The target was a bacterial AAA+ ATPase domain-containing protein, possibly just one domain of it. Its binding site was mostly helical, with hydrophobic side chains set among largely acidic neighbours.

Target sequence: MPISVFDAISHLEQERYRAVVIHTVPEKSPSMSLFFQKLCKQANGKYLDLLEFFIQSPALSESIDRFSPEKFRGLLIEQSQGRSLLVVDRADFLLDTWRKSERQDFFRFINNQWDSYKDGMKAKLIIGLQTSQEIEALKILDSKDQSRIFRLHDFNDIG

Starting nanobody (VHH), numbered sequentially rather than by an antibody scheme: EVQLLESGGGLVQAGDSLRLSCAASGRTISRYEMGWFRQAPGKEREFVAAIRRGDGSTYYADSVKGRFTISRDNAKNTVYLQMNSLKPEDTAIYYCAASRFNVLGDFDYERYVNYWGQGTQVTVSS

The predicted pose of the binder on its target:
């Protein structure tokens, strides 16, 4: 029943839209962070702890209420340069500052605007989030109508 | 820029209830995650309860789940902690906290707290 995350990532290389969401309940967030760190180490991916990224930048922290989905998209493009895989962890604090329509804009971006046909968006993108009704209701599919929204426990342990 | 003032502490008997208040001034609390922490003598300060900015969802430490309730009144710029079925181990100084981020339940929460209150003593005798 569980699958290899490496197989899922390899499949994304055949896809135009290469962004996925992996989510888990709050109690399993530390396990998901460890999972992401191991994944990035083995796949030579870039691990971005978004909460720490903001904490270490007073300017970003002070302006968080104005850090829109559009600004976040720009940050993701910038952070993915020169990489085949970007994994973004601990992003819930940012999405929590957005209105529902802004969160919907972001998920539309994940769905069909992280576009490998465009320069600057060729990396595979994994966004880690806490499980919510909003996330569980998402219909974000690959080219074979399979979900690009995964629960952490859909994957085998990396070891 | 935000000042937090706790009130409602005191000496009570096991089984009693108390309601703590945290009045904020300077800025509206609607843009902050608000929380309660406590520190017993000789122990580290620990998380008790939080109410998230945005959707207002609440969460609790396991030790108080089912007995304590956090709530917010934005019109009064005040956060409350209703404490029922108090036990001697609830004895502590209770602190109100505010963060711009929804992170007060993180085990490394002190890095993220923007404002602390001065605390109010709760003592539960057997």

All structures and outcomes described here were computed, and none was tested in the laboratory.

At the start, F101 in the binder's CDR3 loop lay against a largely hydrophobic patch of target L51, I55, S61, I64 and F93. Salt bridges joined binder R31 and R53 to target D65, binder R111 to target E52, and binder D106 to target R90.

## Candidate 1

With F101→V/R111→Y, both in CDR3, predicted affinity fell sharply. No reliable pose emerged. Valine probably covered too little of the hydrophobic patch, and tyrosine could not form a salt bridge with target E52, but the two effects could not be separated.

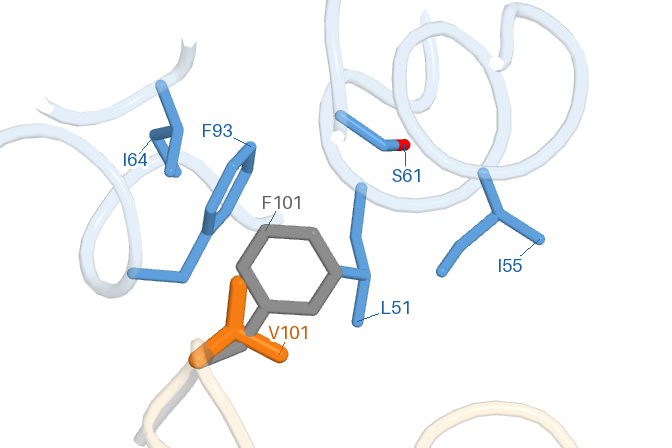
F101→V laid onto the earlier pose, with the old side chain gray, the new one orange, and target L51, I55, S61, I64 and F93 blue. Each close-up shows one of several predicted models, with close polar atoms joined by dashes; only those that persist from model to model count as bonds in the text.

## Candidate 2

G54→R/F101→Y/R111→H was predicted to bind more weakly, and its placement was uncertain. Binder G54, in CDR2, had made no steady contact. Tyrosine may have pushed a polar hydroxyl into the hydrophobic patch, though the other swaps could also have contributed.

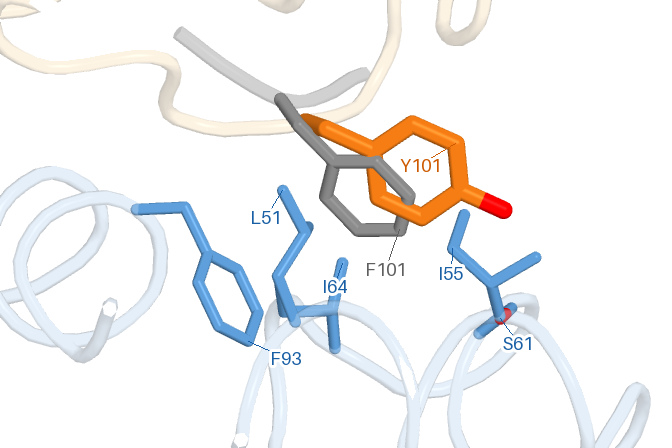
F101→Y laid onto the earlier pose among target L51, I55, I64 and F93.

## Candidate 3

R53→Y/R100→Y/D106→E lowered predicted affinity greatly, leaving no dependable pose. CDR2 lost the charge that had paired with target D65, a plausible cause. In CDR3, R100 had only grazed target S61, and position 106 stayed acidic.

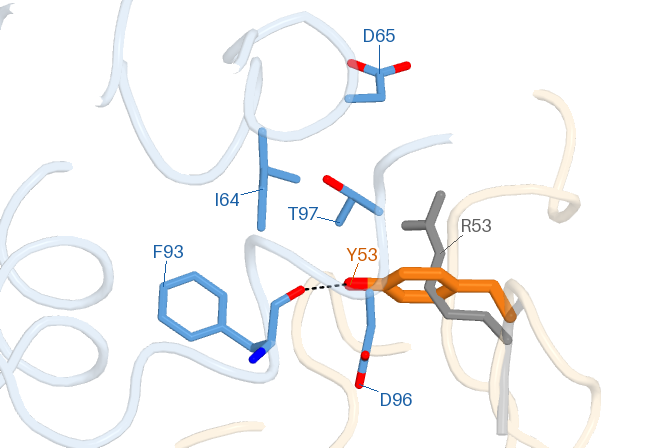
R53→Y near target I64, D65, F93, D96 and T97.

## Candidate 4

For R31→N/F101→N/R111→K, predicted affinity fell. The binder could not be placed reliably. Asparagine offered neither the charge CDR1 had presented to target D65 nor the ring CDR3 had laid on the hydrophobic patch, so either loss may have mattered.

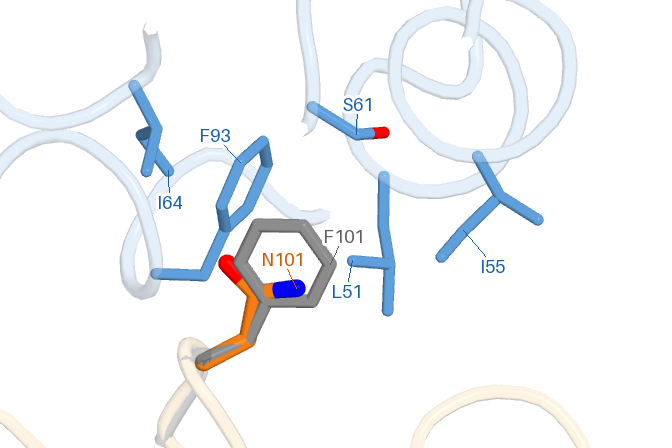
F101→N laid onto the earlier pose beside target L51, I55, I64 and F93.

## Candidate 5

T28→S/D106→Y was predicted to bind more tightly and replaced the start as the working design. CDR3 position 106 traded its salt bridge for packing against target L51 and R90, while binder F107 gained contact with target P30. An aromatic ring can lie along both leucine and arginine, which may explain the gain. CDR1 position 28 made no steady contact either way, although neither swap was tested alone.

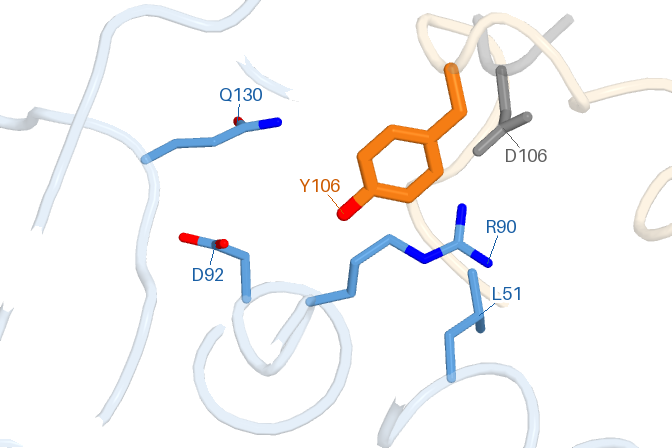
D106→Y with target L51, R90, D92 and Q130.

## Candidate 6

After G54→N/S99→I/V113→Y, predicted affinity fell. None of these binder positions had held a steady contact. Now N54 hydrogen-bonded to target D96 and, in CDR3, I99 brushed target I55 while Y113 stayed unengaged. The pose shifted, and binder V103, F107 and D108 lost contacts, perhaps outweighing new ones around target S61 and E62.

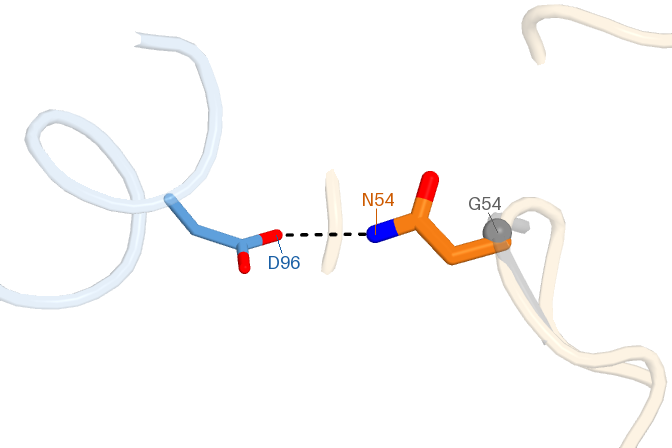
G54→N beside target D96, with the old binder laid onto the new pose.

## Candidate 7

R31→H/D108→Y was predicted to bind far more weakly, with no trustworthy pose. Both swaps removed salt-bridging side chains: binder R31 had paired with target D65, and CDR3's D108 with target R90. Relieving the like-charge approach of binder D108 to target E52 apparently did not compensate.

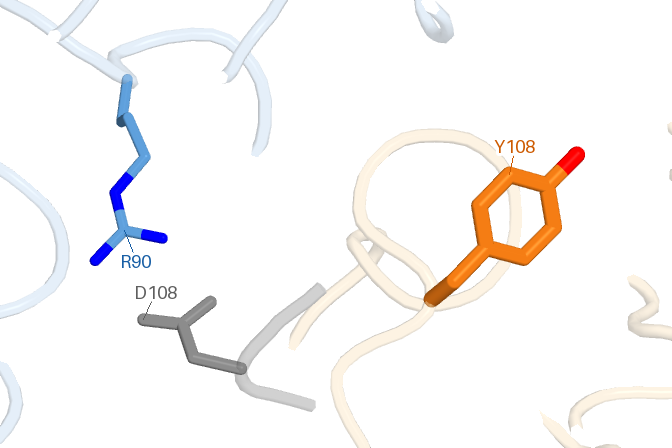
D108→Y laid onto the earlier pose near target R90.

## Candidate 8

R31→H/R100→I/Y112→A reduced predicted affinity. In a shifted pose, binder I100 settled against target S61 and I64, but position 31 lost its bridge to target D65. CDR3's Y112 had covered target L51, E52 and I55 and hydrogen-bonded to E52 and R90, whereas alanine scarcely reached I55. These losses probably outweighed the new packing.

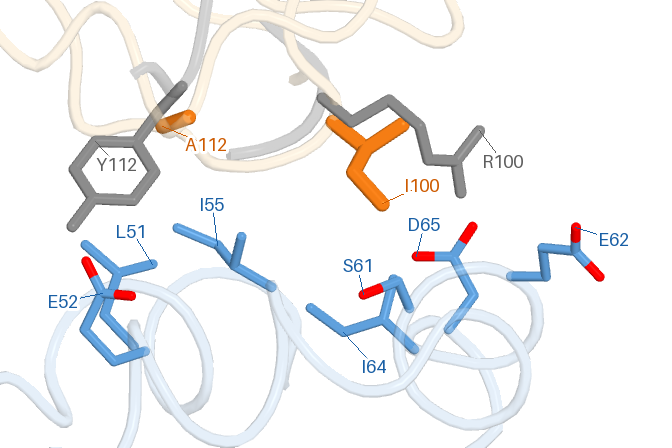
Y112→A and R100→I with target L51, E52, I55, S61 and I64.

## Candidate 9

Y32→F/E33→A/Y106→G was predicted to bind more weakly. The CDR1 positions, 32 and 33, had no steady contacts before or after. Glycine at 106 gave up the packing against target L51 and R90, making it the likeliest cause.

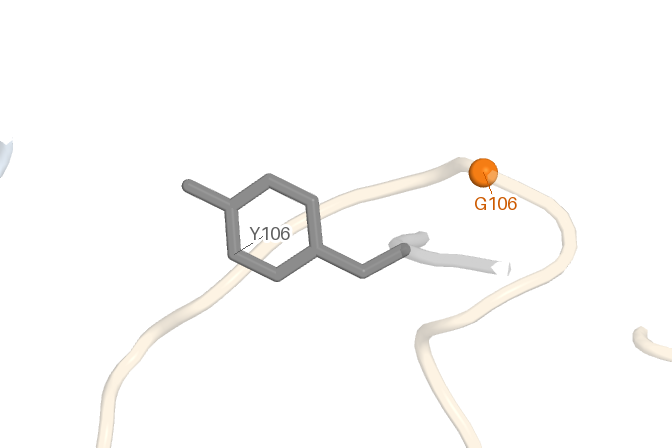
Y106→G, with the old binder laid onto the new pose and no target residue close enough to draw.

## Candidate 10

With F107→M/D108→N, predicted affinity dropped. These CDR3 positions lost, respectively, their packing against target P30 and their salt bridge to target R90. A new hydrogen bond from binder R52 to target Q130 seemed too little in return.

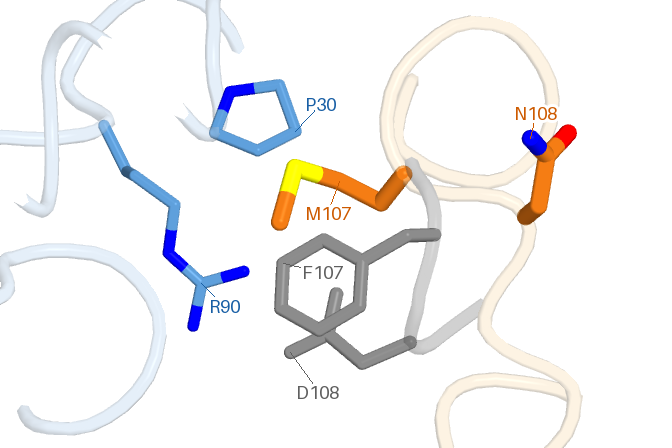
F107→M and D108→N with target P30 and R90.

## Candidate 11

R31→A/Y106→V/R111→Y sent predicted affinity steeply down, and no convincing pose remained. The binder lost charges facing target D65 and E52, along with the ring against target L51 and R90. Any of these could have contributed.

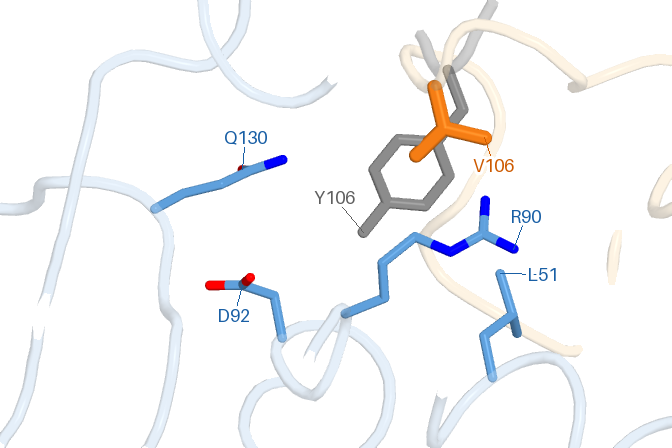
Y106→V near target L51, R90, D92 and Q130.

## Candidate 12

With G105→W/R111→K/V113→Y, all in CDR3, predicted affinity rose, and this became the working design. Where glycine had made no steady contact, tryptophan rested against target P26 and E27, plausibly because proline stacks well with a broad aromatic face. Hydrogen bonds also formed elsewhere to target Q130 and D92. Binder K111 and Y113 made no steady contacts, and the salt bridges from binder positions 108 and 111 disappeared, suggesting that neither was indispensable.

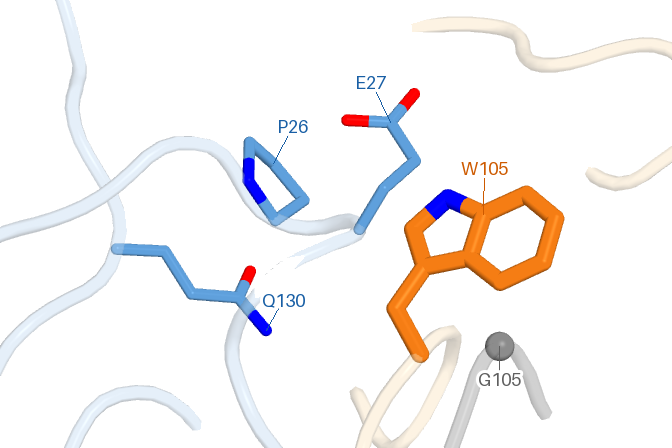
G105→W with target P26, E27 and Q130.

## Candidate 13

V103→L/L104→G/Y106→D was predicted to bind much more weakly, and its pose was unresolved. In CDR3, V103 had touched target L51, and L104's backbone had hydrogen-bonded to target Q130. Binder Y106 had both packed against and hydrogen-bonded to target D92, which aspartate might repel. Glycine may also have loosened the loop.

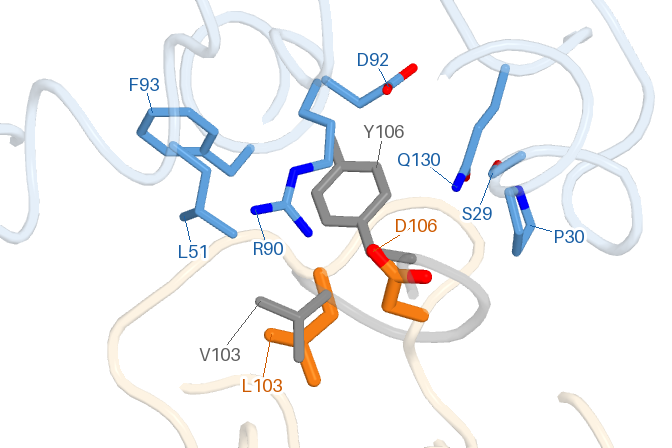
Y106→D and V103→L laid onto the earlier pose near target L51, R90, D92 and F93.

## Candidate 14

S99→I/V103→L raised predicted affinity, and both CDR3 swaps entered the working design. Binder position 99, previously unengaged, now packed against target I55, while position 103 eased away from target L51. The pose shifted, bringing binder Y32 onto target E62 and binder R100 onto target S61, at the cost of hydrogen bonds to target Q130. Each swap had appeared in a candidate predicted to be weaker, so the accompanying changes evidently mattered.

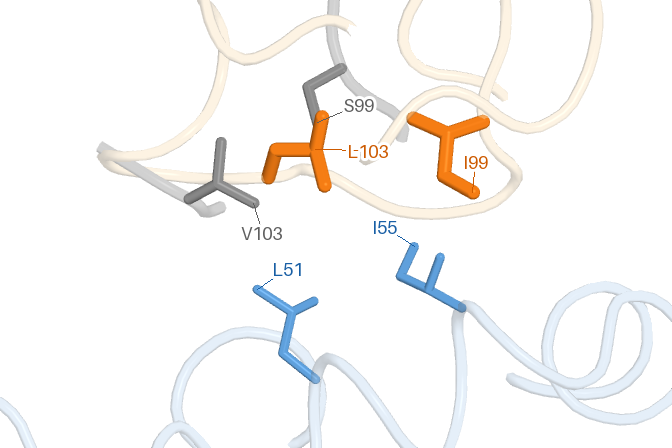
V103→L and S99→I with target L51 and I55.

## Candidate 15

After I99→T/L104→F, predicted affinity fell a long way, with no reliable pose. Threonine offered target I55 less hydrophobic surface, and phenylalanine may have been too bulky where binder L104 had fitted against target D92 and D96.

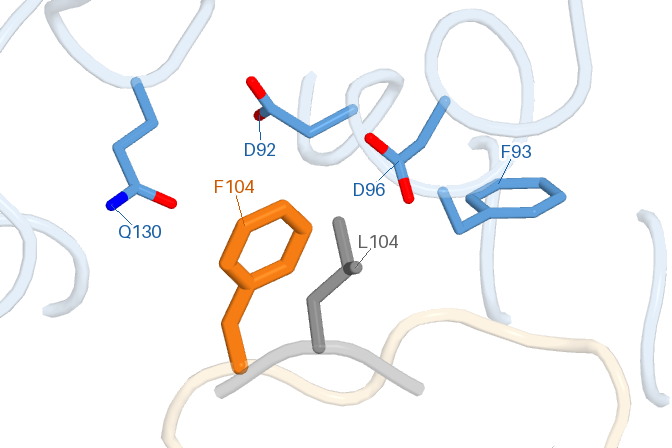
L104→F beside target D92, F93, D96 and Q130.

## Candidate 16

Y32→W/L104→Y was predicted to bind far more weakly. Binder position 32 lost its hydrogen bond and packing with target E62. Binder Y104 added contact with target F93 and Q130, yet the salt bridge from binder R52 to target D96 disappeared. The larger rings may have disturbed the surrounding fit.

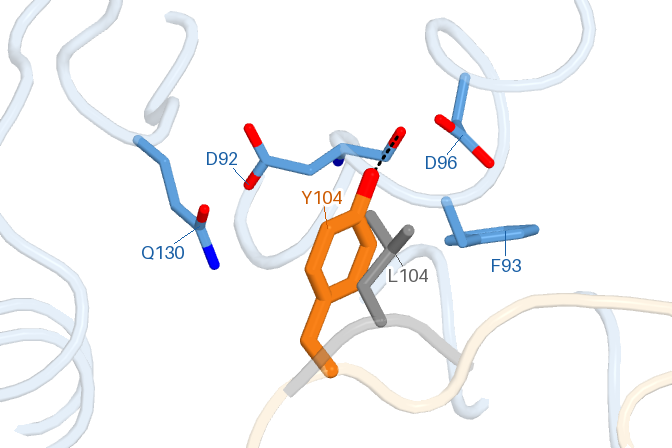
L104→Y beside target D92, F93, D96 and Q130.

## Candidate 17

R31→Y/L104→E cut predicted affinity severely. Tyrosine only skimmed target D65, where arginine had formed a salt bridge. Glutamate brought negative charge close to target D96, probably repelling it, and binder N102 lost its hydrogen bond to that residue.

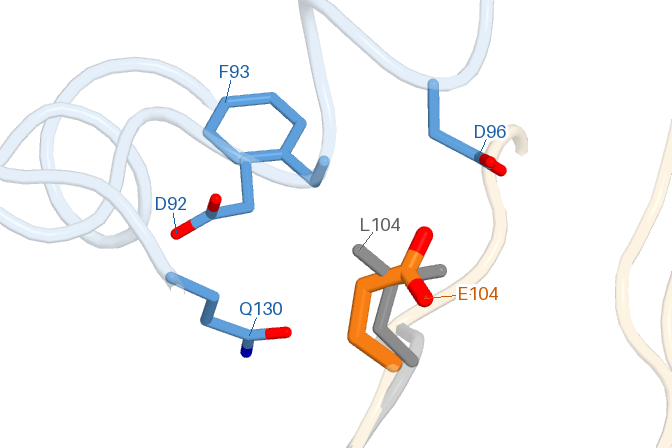
L104→E beside target D92, F93, D96 and Q130.

## What the predictions favored

Candidate 14 was the best overall, predicted to bind far more tightly than the start. It carried T28→S/S99→I/V103→L/G105→W/D106→Y/R111→K/V113→Y.

Final sequence: EVQLLESGGGLVQAGDSLRLSCAASGRSISRYEMGWFRQAPGKEREFVAAIRRGDGSTYYADSVKGRFTISRDNAKNTVYLQMNSLKPEDTAIYYCAAIRFNLLWYFDYEKYYNYWGQGTQVTVSS

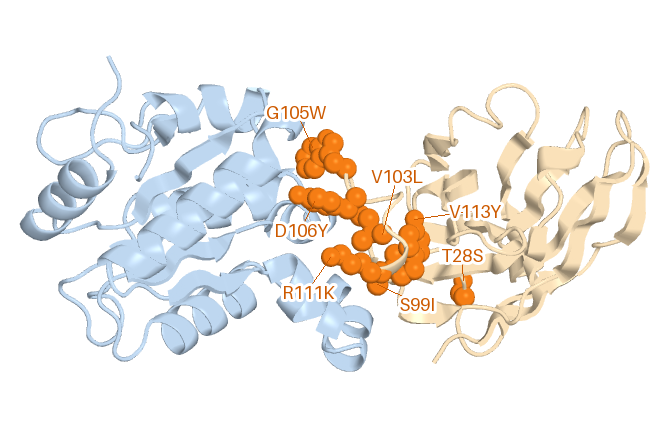
The whole final complex, with the target pale blue, the binder pale orange, and side chains that differ from the start as orange spheres.

Because swaps always came in groups, preferences at single positions remained inferences. The predictions favored a CDR3 rich in hydrophobic and aromatic side chains: F101 on the central patch, I99 and Y112 against target I55, W105 against target P26, and Y106 across target L51 and R90. Around this core, they favored positive charges and hydrogen-bond donors facing the target's acids. Binder R31, R53 and R100 met target D65; binder R27, Y32, R100 and Y115 met target E62; and binder R52 and N102 met target D96.

The predictions disfavored candidates that replaced binder F101, removed the rings at 106, 107 or 112, or gave up the arginines at 31 or 53. At binder position 104, beside target D92 and D96, they favored keeping a medium-sized, uncharged leucine and avoiding glycine, aromatic bulk or negative charge.